Designing a nanobody against a universal stress protein

The target is a universal stress protein with this sequence: MTPYVLTVDAGTQDLRAADHLLLTLAAELALPEGTFGCTHLVRGDRPRVALSFAVESQEVLDAAREWLTAKGYEVTDGAPDEAGRAVLYPGSEALTGTLTIAELLSGSAIDRVTVLGAGSETAAETSVVTRDHIRPQWQNGELVLAVMPAAGGTLVPFEVPAPTPCCADH

The starting nanobody, numbered sequentially and not by an antibody scheme, is: QLQLVESGGGLVQAGGSLRLSCTASGSTYWMGWFRQGPGKEREFVASIFVDSGSTYYVDSVKGRFTISRDNAKNTLYLQMNSLKSEDTAVYYCAAIDINWNPEGVHWGKGTRVTVSS

Computed backbone of the complex, before any changes:
Amino acid sequence: MTPYVLTVDAGTQDLRAADHLLLTLAAELALPEGTFGCTHLVRGDRPRVALSFAVESQEVLDAAREWLTAKGYEVTDGAPDEAGRAVLYPGSEALTGTLTIAELLSGSAIDRVTVLGAGSETAAETSVVTRDHIRPQWQNGELVLAVMPAAGGTLVPFEVPAPTPCCADH
Amino acid sequence: QLQLVESGGGLVQAGGSLRLSCTASGSTYWMGWFRQGPGKEREFVASIFVDSGSTYYVDSVKGRFTISRDNAKNTLYLQMNSLKSEDTAVYYCAAIDINWNPEGVHWGKGTRVTVSS
Repeated sequence: MTPYVLTVDAGTQDLRAADHLLLTLAAELALPEGTFGCTHLVRGDRPRVALSFAVESQEVLDAAREWLTAKGYEVTDGAPDEAGRAVLYPGSEALTGTLTIAELLSGSAIDRVTVLGAGSETAAETSVVTRDHIRPQWQNGELVLAVMPAAGGTLVPFEVPAPTPCCADH
Repeated sequence: QLQLVESGGGLVQAGGSLRLSCTASGSTYWMGWFRQGPGKEREFVASIFVDSGSTYYVDSVKGRFTISRDNAKNTLYLQMNSLKSEDTAVYYCAAIDINWNPEGVHWGKGTRVTVSS
């Protein structure tokens, strides 16, 4: 099944701001559970972060395009590239606390966990301290989470957590 | 195509200090230091996100090591203070370029740090 994809460029230059906007827009659009929301670094004279939303329905895509355009966002069809950093994806909200590799794979759309700097396979029962911030990336059609070894035999995600948004959590 | 060149390694007595440098040939999104001690697996030491300046350290070096970056020179630094014998390792610079390919991590060739007692 080929997903339907939109790109939204709001000129954000900070990953924290891009993640926040992505999640805000997904909620306002009521995007369905099968949605992938990704960020993409756009290189050039003004580096910025574009957003993509991939859905499995033309109807959902068309409604999203209409709503976003009416709000003044720059919207184009398709993705900027095939290497998006996934912020929203099936199972993403449950990836909190400490989980094993097996739990990350079975509980989400993540296809593979790769351990940076390791020369061998890592056991599926190895613990990942998620830091409540799991941002896998598309690579060759797979959603891949990169993790790093940490002291005490645990793993941590490659990407560090964004700071807590200021007033939103009250 | 991204090239990383480390320098600054050497022999130092316990309690001493060293500063490692790593110069990148192009734009990066993330840079970090890893190390591999004798007979051990490579382990993460410290990282920095280029845009935000956010840093992370493994617990064993927190308070002793400081990661920093000179953006104008595309150069990553690791200031290592209060060195211990267990810090003896080959230190590798790592970077992800602006395209965010985690399997495209670029590695330097490493610089050796030996801490003697």

None of these binders has been made or tested, and all structures and binding effects are computed, not measured.

The first mutant carries the binder edit Ile96Ser. With it in place, the binder is predicted to outbind the starting design. The start has no reliable modelled placement on the target, whereas the mutant takes up a pose in which Ser96 just grazes target Phe158. So faint a contact is unlikely to supply much binding energy, and the benefit more plausibly comes from removing a bulky, branched side chain that kept the surfaces apart. This mutant becomes the running best.

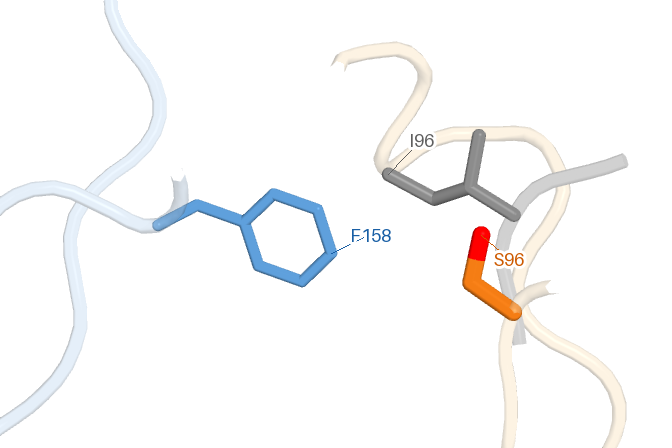
Ile96Ser is shown beside target Phe158, with the old side chain in gray, the new one in orange and the target in blue. In every panel, a dashed line is a polar contact in that particular model; the description keeps to bonds found in a majority of the models.

The next mutant combines Phe49Trp, Ile98Arg and Val105Leu. In the prediction it looks like a better binder than the running best. Val105 only brushed target Leu116, and the longer Leu105 packs against it, a natural pairing of aliphatic side chains. Phe49 lay against target Met148, Phe158 and Val160, but Trp49 keeps only Val160. Ile98 lightly touched target Leu41, Arg43 and Phe158, while Arg98 puts a positive charge near that of Arg43, which is normally unfavorable. The pose shifts, bringing binder Phe44 onto target Met148 and binder Trp100 onto target Thr39. Leu105 has the most appealing chemistry, but the edits cannot be credited separately. All three are carried forward.

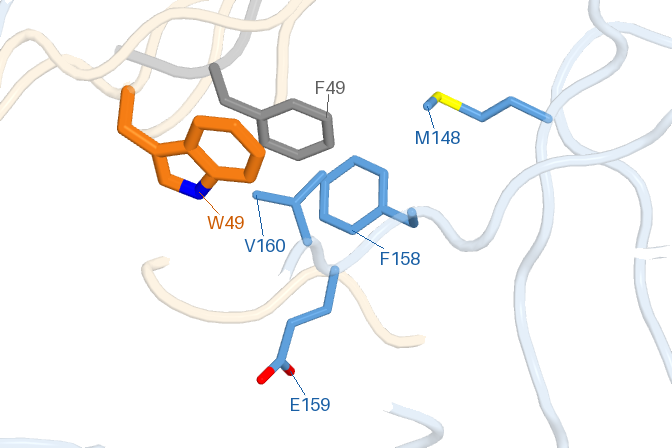
Phe49Trp is shown with target Met148, Phe158, Glu159 and Val160.

The change in the following mutant is Gly53Ile, and the computed verdict is that it destabilizes binding. Neither residue has a lasting contact with the target. The pose nevertheless moves: binder Tyr56 meets target Val156, binder Leu105 meets target Phe158, and binder Glu103 leaves target Gln139. These contacts do not explain the result. Glycine allows backbone angles that isoleucine resists, so an altered loop shape is one possibility. Gly53 stays.

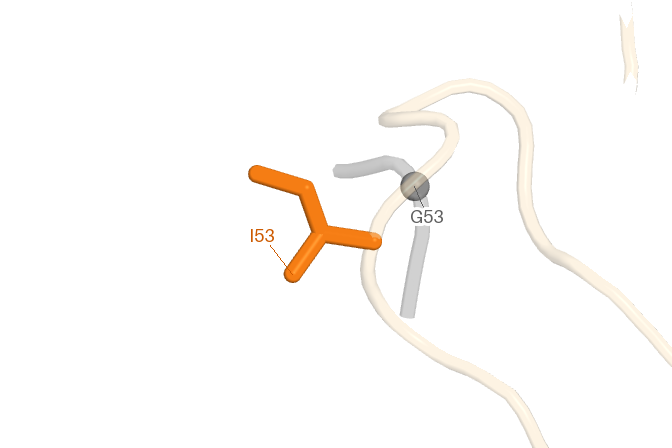
Gly53Ile is shown with the old binder laid onto the new pose and no target residue near enough to draw.

For binding to the target, the next edit, Trp100Leu, is predicted to be detrimental. The broad indole ring of Trp100 rests against target Leu15, Thr39, His40, Leu41 and Arg85. Leu100 gives up this packing and is left with a backbone hydrogen bond to target Gln137, in a shifted pose that also sets binder Trp49 against target Glu159. Leucine is hydrophobic too, but it seems too small to span this patch. Trp100 is retained.

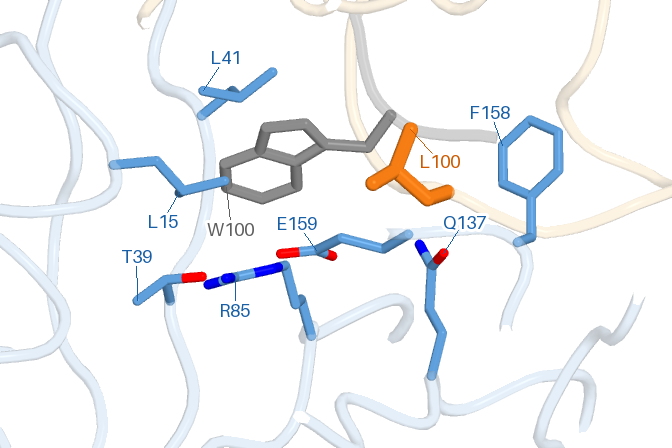
Trp100Leu is shown among target Leu15, Thr39, Leu41, Arg85, Gln137, Phe158 and Glu159.

Asn99Gln comes next, and its modelled effect on binding is beneficial. Asn99 scarcely reached target Leu41, whereas Gln99, with the same amide on a chain one methylene longer, packs against it. Binder Asn101 also gains target Pro136, although binder Trp49 loses target Val160 and binder Glu103 loses target Gln139. The extra reach probably improves the fit beside the patch that Trp100 covers. Gln99 joins the running best.

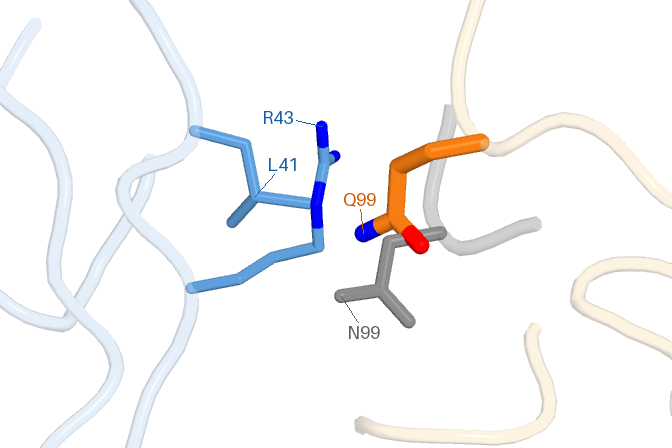
Asn99Gln is shown with target Leu41 and Arg43.

Trp100Leu is now made in the design containing Gln99. With it in place, the binder is predicted to underperform the running best by a wide margin. Trp100 here covers target Leu15, Thr39, His40, Leu41, Arg85 and Gln137, of which Leu100 holds only Leu41 and Arg85. The neighboring binder residue Asn101 also loses its packing against target Pro136 and Ala146 and its hydrogen bond to the Ala146 backbone. This suggests that the tryptophan helps position its loop as well as burying surface. The edit is dropped.

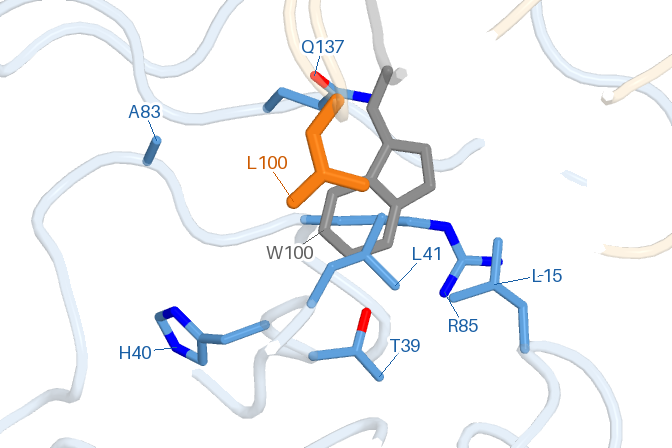
Trp100Leu is shown with target Leu15, Thr39, His40, Leu41, Ala83, Arg85 and Gln137.

The Leu105Ala mutant looks, in the prediction, like a far worse binder than the running best. Leu105 sits against target Leu116, and the lone methyl group of alanine finds no stable partner. As the pose shifts, binder Trp30 comes off target Met148, binder Glu43 off target Ala150, and binder Trp100 off target Thr39. Such scattered losses suggest that the hydrophobic contact at position 105 helps orient the whole nanobody. Leu105 is kept.

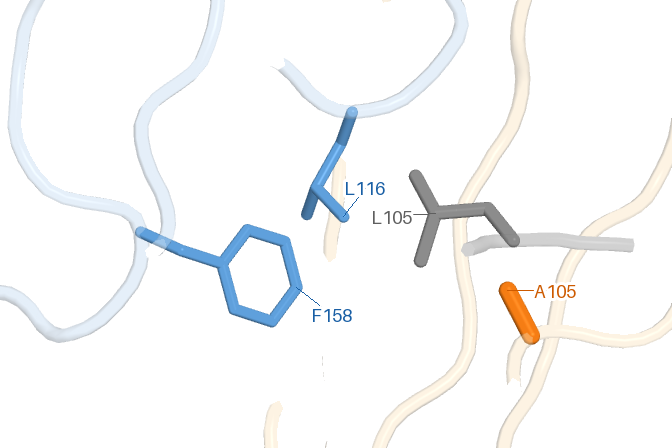
Leu105Ala is shown with target Leu116 and Phe158.

The next mutant pairs Trp30Tyr with Ser47His, and the computed verdict is that it stabilizes binding. Tyr30 packs against target Met148 and Phe158 just as Trp30 did, so the smaller aromatic ring seems sufficient. Ser47 had no persistent contact, but His47 lies against target Met148 and Pro149 and hydrogen bonds to the Pro149 backbone. Histidine suits such a site because it offers a flat ring and a hydrogen bond donor together.

The pose also changes. Binder Tyr29 now packs against target Phe158 and hydrogen bonds to the backbone of target Val160, and binder Phe34 moves from target Met148 to Gly117. Binder Glu43 and Phe44 lose target Ala150 and Met148, respectively. The gain belongs to the pair of edits, and both enter the running best.

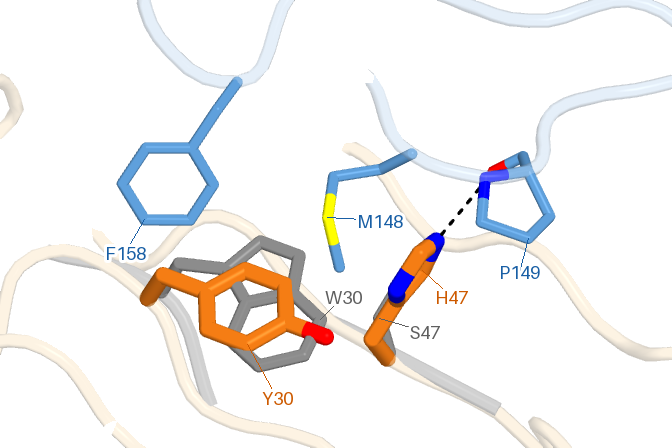
Trp30Tyr and Ser47His are shown with target Met148, Pro149 and Phe158, the old binder laid onto the new pose.

Trp100Leu is then made in this new background, where it is expected to be detrimental to binding. Trp100 contacts target Thr39, His40, Leu41, Arg85 and Gln137. Leu100 keeps Arg85 and otherwise turns to target Leu15, Glu159, Pro163 and Cys166. Binder Glu41 gains packing and a hydrogen bond at target Ser120, and binder Tyr56 meets target Pro149. However, the hydrogen bonds from binder Tyr29 and Trp49 to the target backbone at Val160 and Phe158 disappear, as does the packing of Trp49 on Val160. The new contacts apparently do not replace the old ones, and tryptophan, now favored over leucine in three backgrounds, stays.

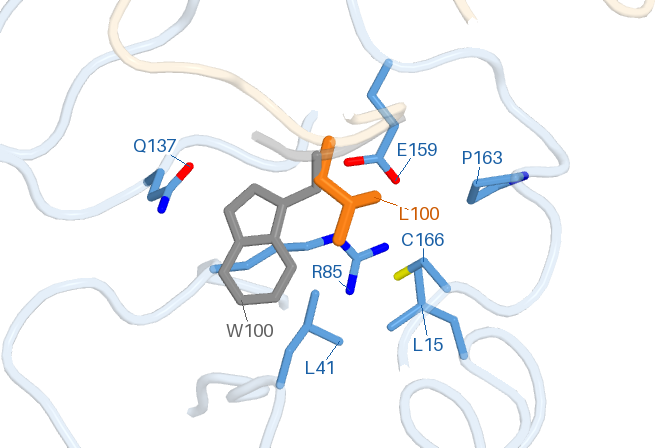
Trp100Leu is shown with target Leu15, Leu41, Arg85, Gln137, Glu159, Pro163 and Cys166.

Another mutant combines Tyr29Arg, Ser96Ile and Arg98Lys, and the modelled effect on binding is very harmful. No dependable pose emerges, so only the old contacts can be read. Tyr29 and Ser96 both packed against target Phe158, and Tyr29 also bonded to the backbone of target Val160. The edits replace an aromatic ring with a flexible cation, restore the starting bulk at position 96, and keep a positive charge at the position that lay near target Arg43. The first mutant makes Ile96 a suspect, but the blame cannot be divided here. None of the edits is kept.

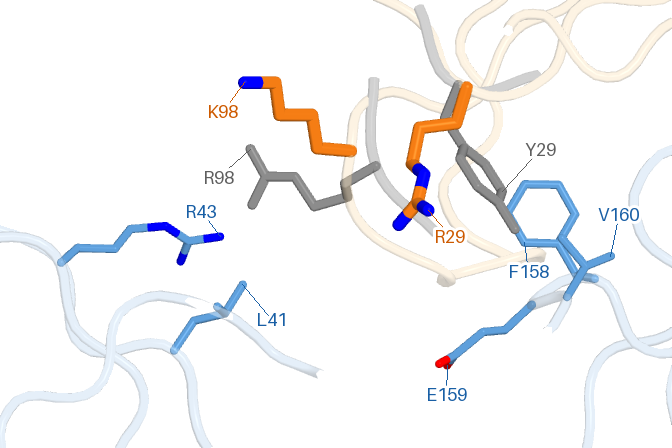
Tyr29Arg and Arg98Lys are shown with target Leu41, Arg43, Phe158, Glu159 and Val160, the mutant laid onto the earlier design's pose.

With His47Val in place, the binder is predicted to fall far short of the running best. Val47 touches target Phe158 instead of Met148 and Pro149, and its side chain cannot hydrogen bond to the Pro149 backbone. In the altered pose, binder Phe44 gains target Met148 and binder Pro102 gains target Leu116 and Ala146. Meanwhile binder Tyr29 loses its hold on target Phe158 and Val160, and binder Tyr30 leaves target Met148. His47 appears to secure the arrangement in which these tyrosines engage, and it remains.

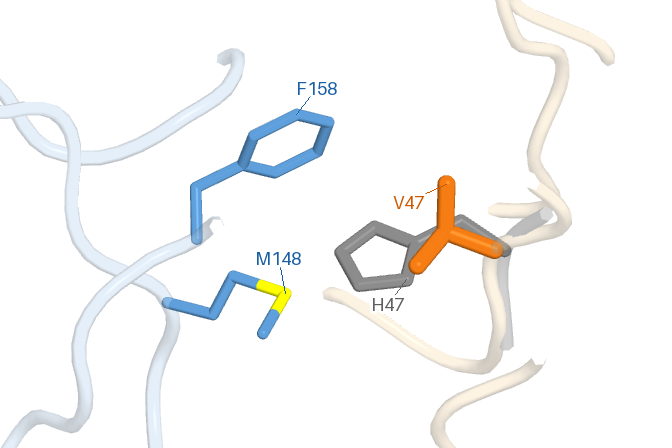
His47Val is shown with target Met148 and Phe158, the old binder laid onto the new pose.

The Tyr29Leu mutant looks like a much weaker binder than the running best when modelled. Tyr29 provides aromatic packing against target Phe158 and a hydrogen bond to the backbone of target Val160, while Leu29 maintains no contact at all. The pose moves, and although binder Phe44 picks up target Met148, binder Trp49 loses it and binder His47 separates from target Pro149. Together with His47Val, this suggests that positions 29 and 47 support the same pose, since editing either one undoes contacts of the other. Tyr29 is retained.

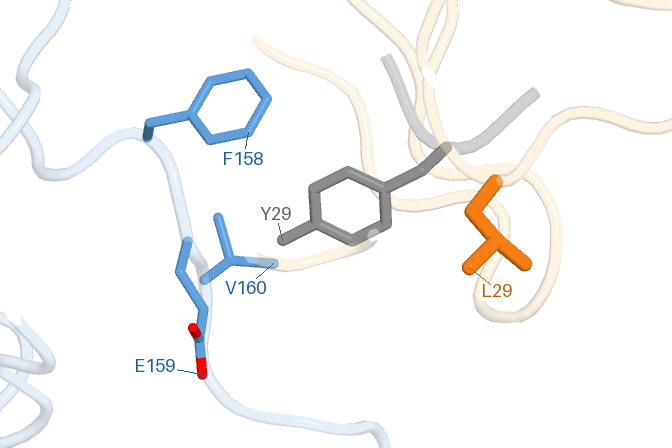
Tyr29Leu is shown with target Phe158, Glu159 and Val160.

The changes in the next mutant are Tyr30Trp, His47Ser and Arg98Gly, and the computed verdict is that they strongly destabilize binding. Trp30 keeps target Met148 but not Phe158, and Ser47 merely skims target Pro149, without the histidine's packing or hydrogen bond. Gly98 removes the like charge near target Arg43 and forms a backbone-to-backbone hydrogen bond with target Val160. The pose shifts, adding contacts such as binder Phe34 on target Leu116, but binder Tyr29 no longer packs against target Phe158, and binder Trp49 loses its bond to that residue's backbone. Any benefit of removing the charge may be hidden by the two reversions. The running best is unchanged.

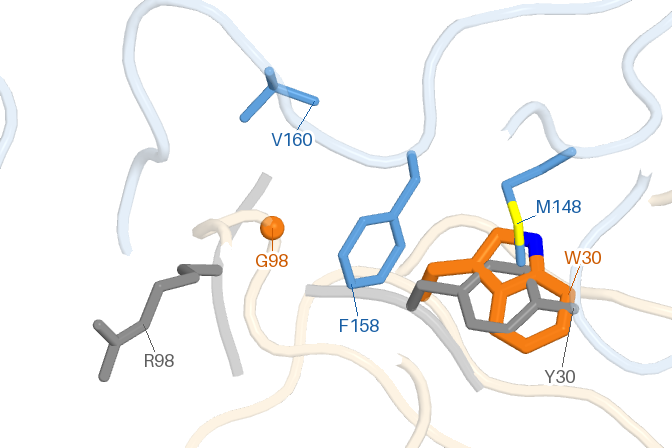
Arg98Gly and Tyr30Trp are shown with target Met148, Phe158 and Val160, the old binder laid onto the new pose.

For binding to the target, Ser96Phe is predicted to be highly detrimental. Both residues pack against target Phe158, but with the phenyl ring present the pose shifts. Binder Tyr29 loses target Phe158, binder His47 loses its packing and hydrogen bond at target Pro149, and binder Phe44 moves onto target Met148. Aromatic pairing is often favorable, yet here the ring probably crowds out better interactions. Limited space would also explain why serine is preferred to isoleucine. Ser96 stays.

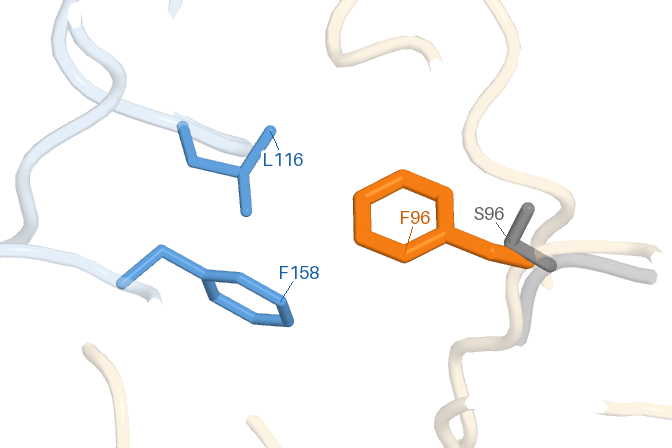
Ser96Phe is shown with target Leu116 and Phe158, the old binder laid onto the new pose.

A further mutant joins His47Ser with Leu105Val, and its modelled effect on binding is severely harmful. His47 had gripped target Met148 and Pro149, and Leu105 had bridged target Leu116 and Phe158. With both shortened, the binder has no credible placement on the target. The share of each edit is unknown, although the result agrees with the single edits at these positions. Neither is adopted.

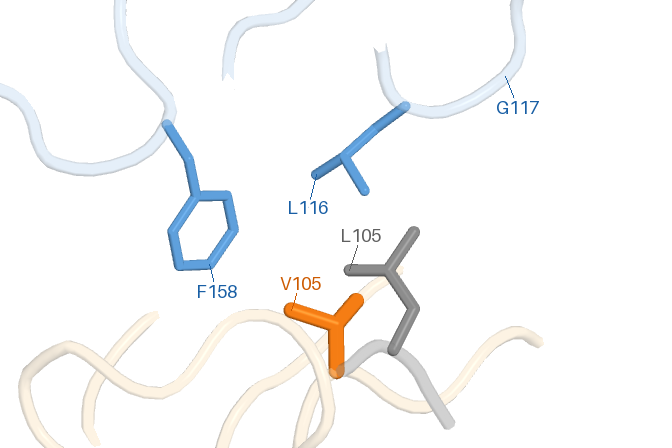
Leu105Val is shown with target Leu116, Gly117 and Phe158.

The best design overall carries Trp30Tyr, Ser47His, Phe49Trp, Ile96Ser, Ile98Arg, Asn99Gln and Val105Leu. It is predicted to bind far better than the start, with a confidently modelled interface, and its sequence is: QLQLVESGGGLVQAGGSLRLSCTASGSTYYMGWFRQGPGKEREFVAHIWVDSGSTYYVDSVKGRFTISRDNAKNTLYLQMNSLKSEDTAVYYCAASDRQWNPEGLHWGKGTRVTVSS

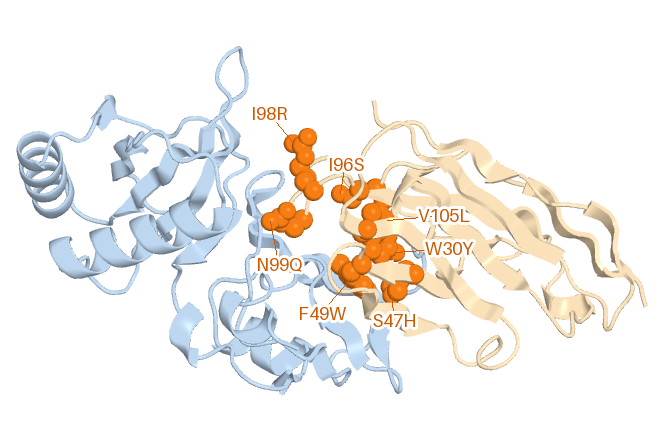
The whole final complex is shown with the target in pale blue, the binder in pale orange and the side chains that differ from the start as orange spheres.

The predictions favor a binder that surrounds target Met148 and Phe158 with rings that can also form hydrogen bonds. Binder Tyr29, His47 and Trp49 combine packing with bonds to the target backbone at Val160, Pro149 and Phe158, respectively. Binder Tyr30 adds packing, and Tyr56 covers target Ala150 and Ala151 while bonding to target Arg131. Of these positions, 29 and 47 are supported by single edits. Elsewhere on the binder, the predictions favor a broad tryptophan at 100 over target Thr39, His40, Leu41, Arg85 and Gln137, the reach of glutamine at 99, a leucine at 105 long enough to meet target Leu116, and a small serine at 96 beside target Phe158.

They disfavor the aliphatic replacements tried at binder positions 29, 47 and 100, bulk at 96, a shortened side chain at 105, and isoleucine in place of Gly53. Binder Arg98 is never varied alone and still lies near target Arg43, so its presence is no evidence that the target prefers a positive charge there.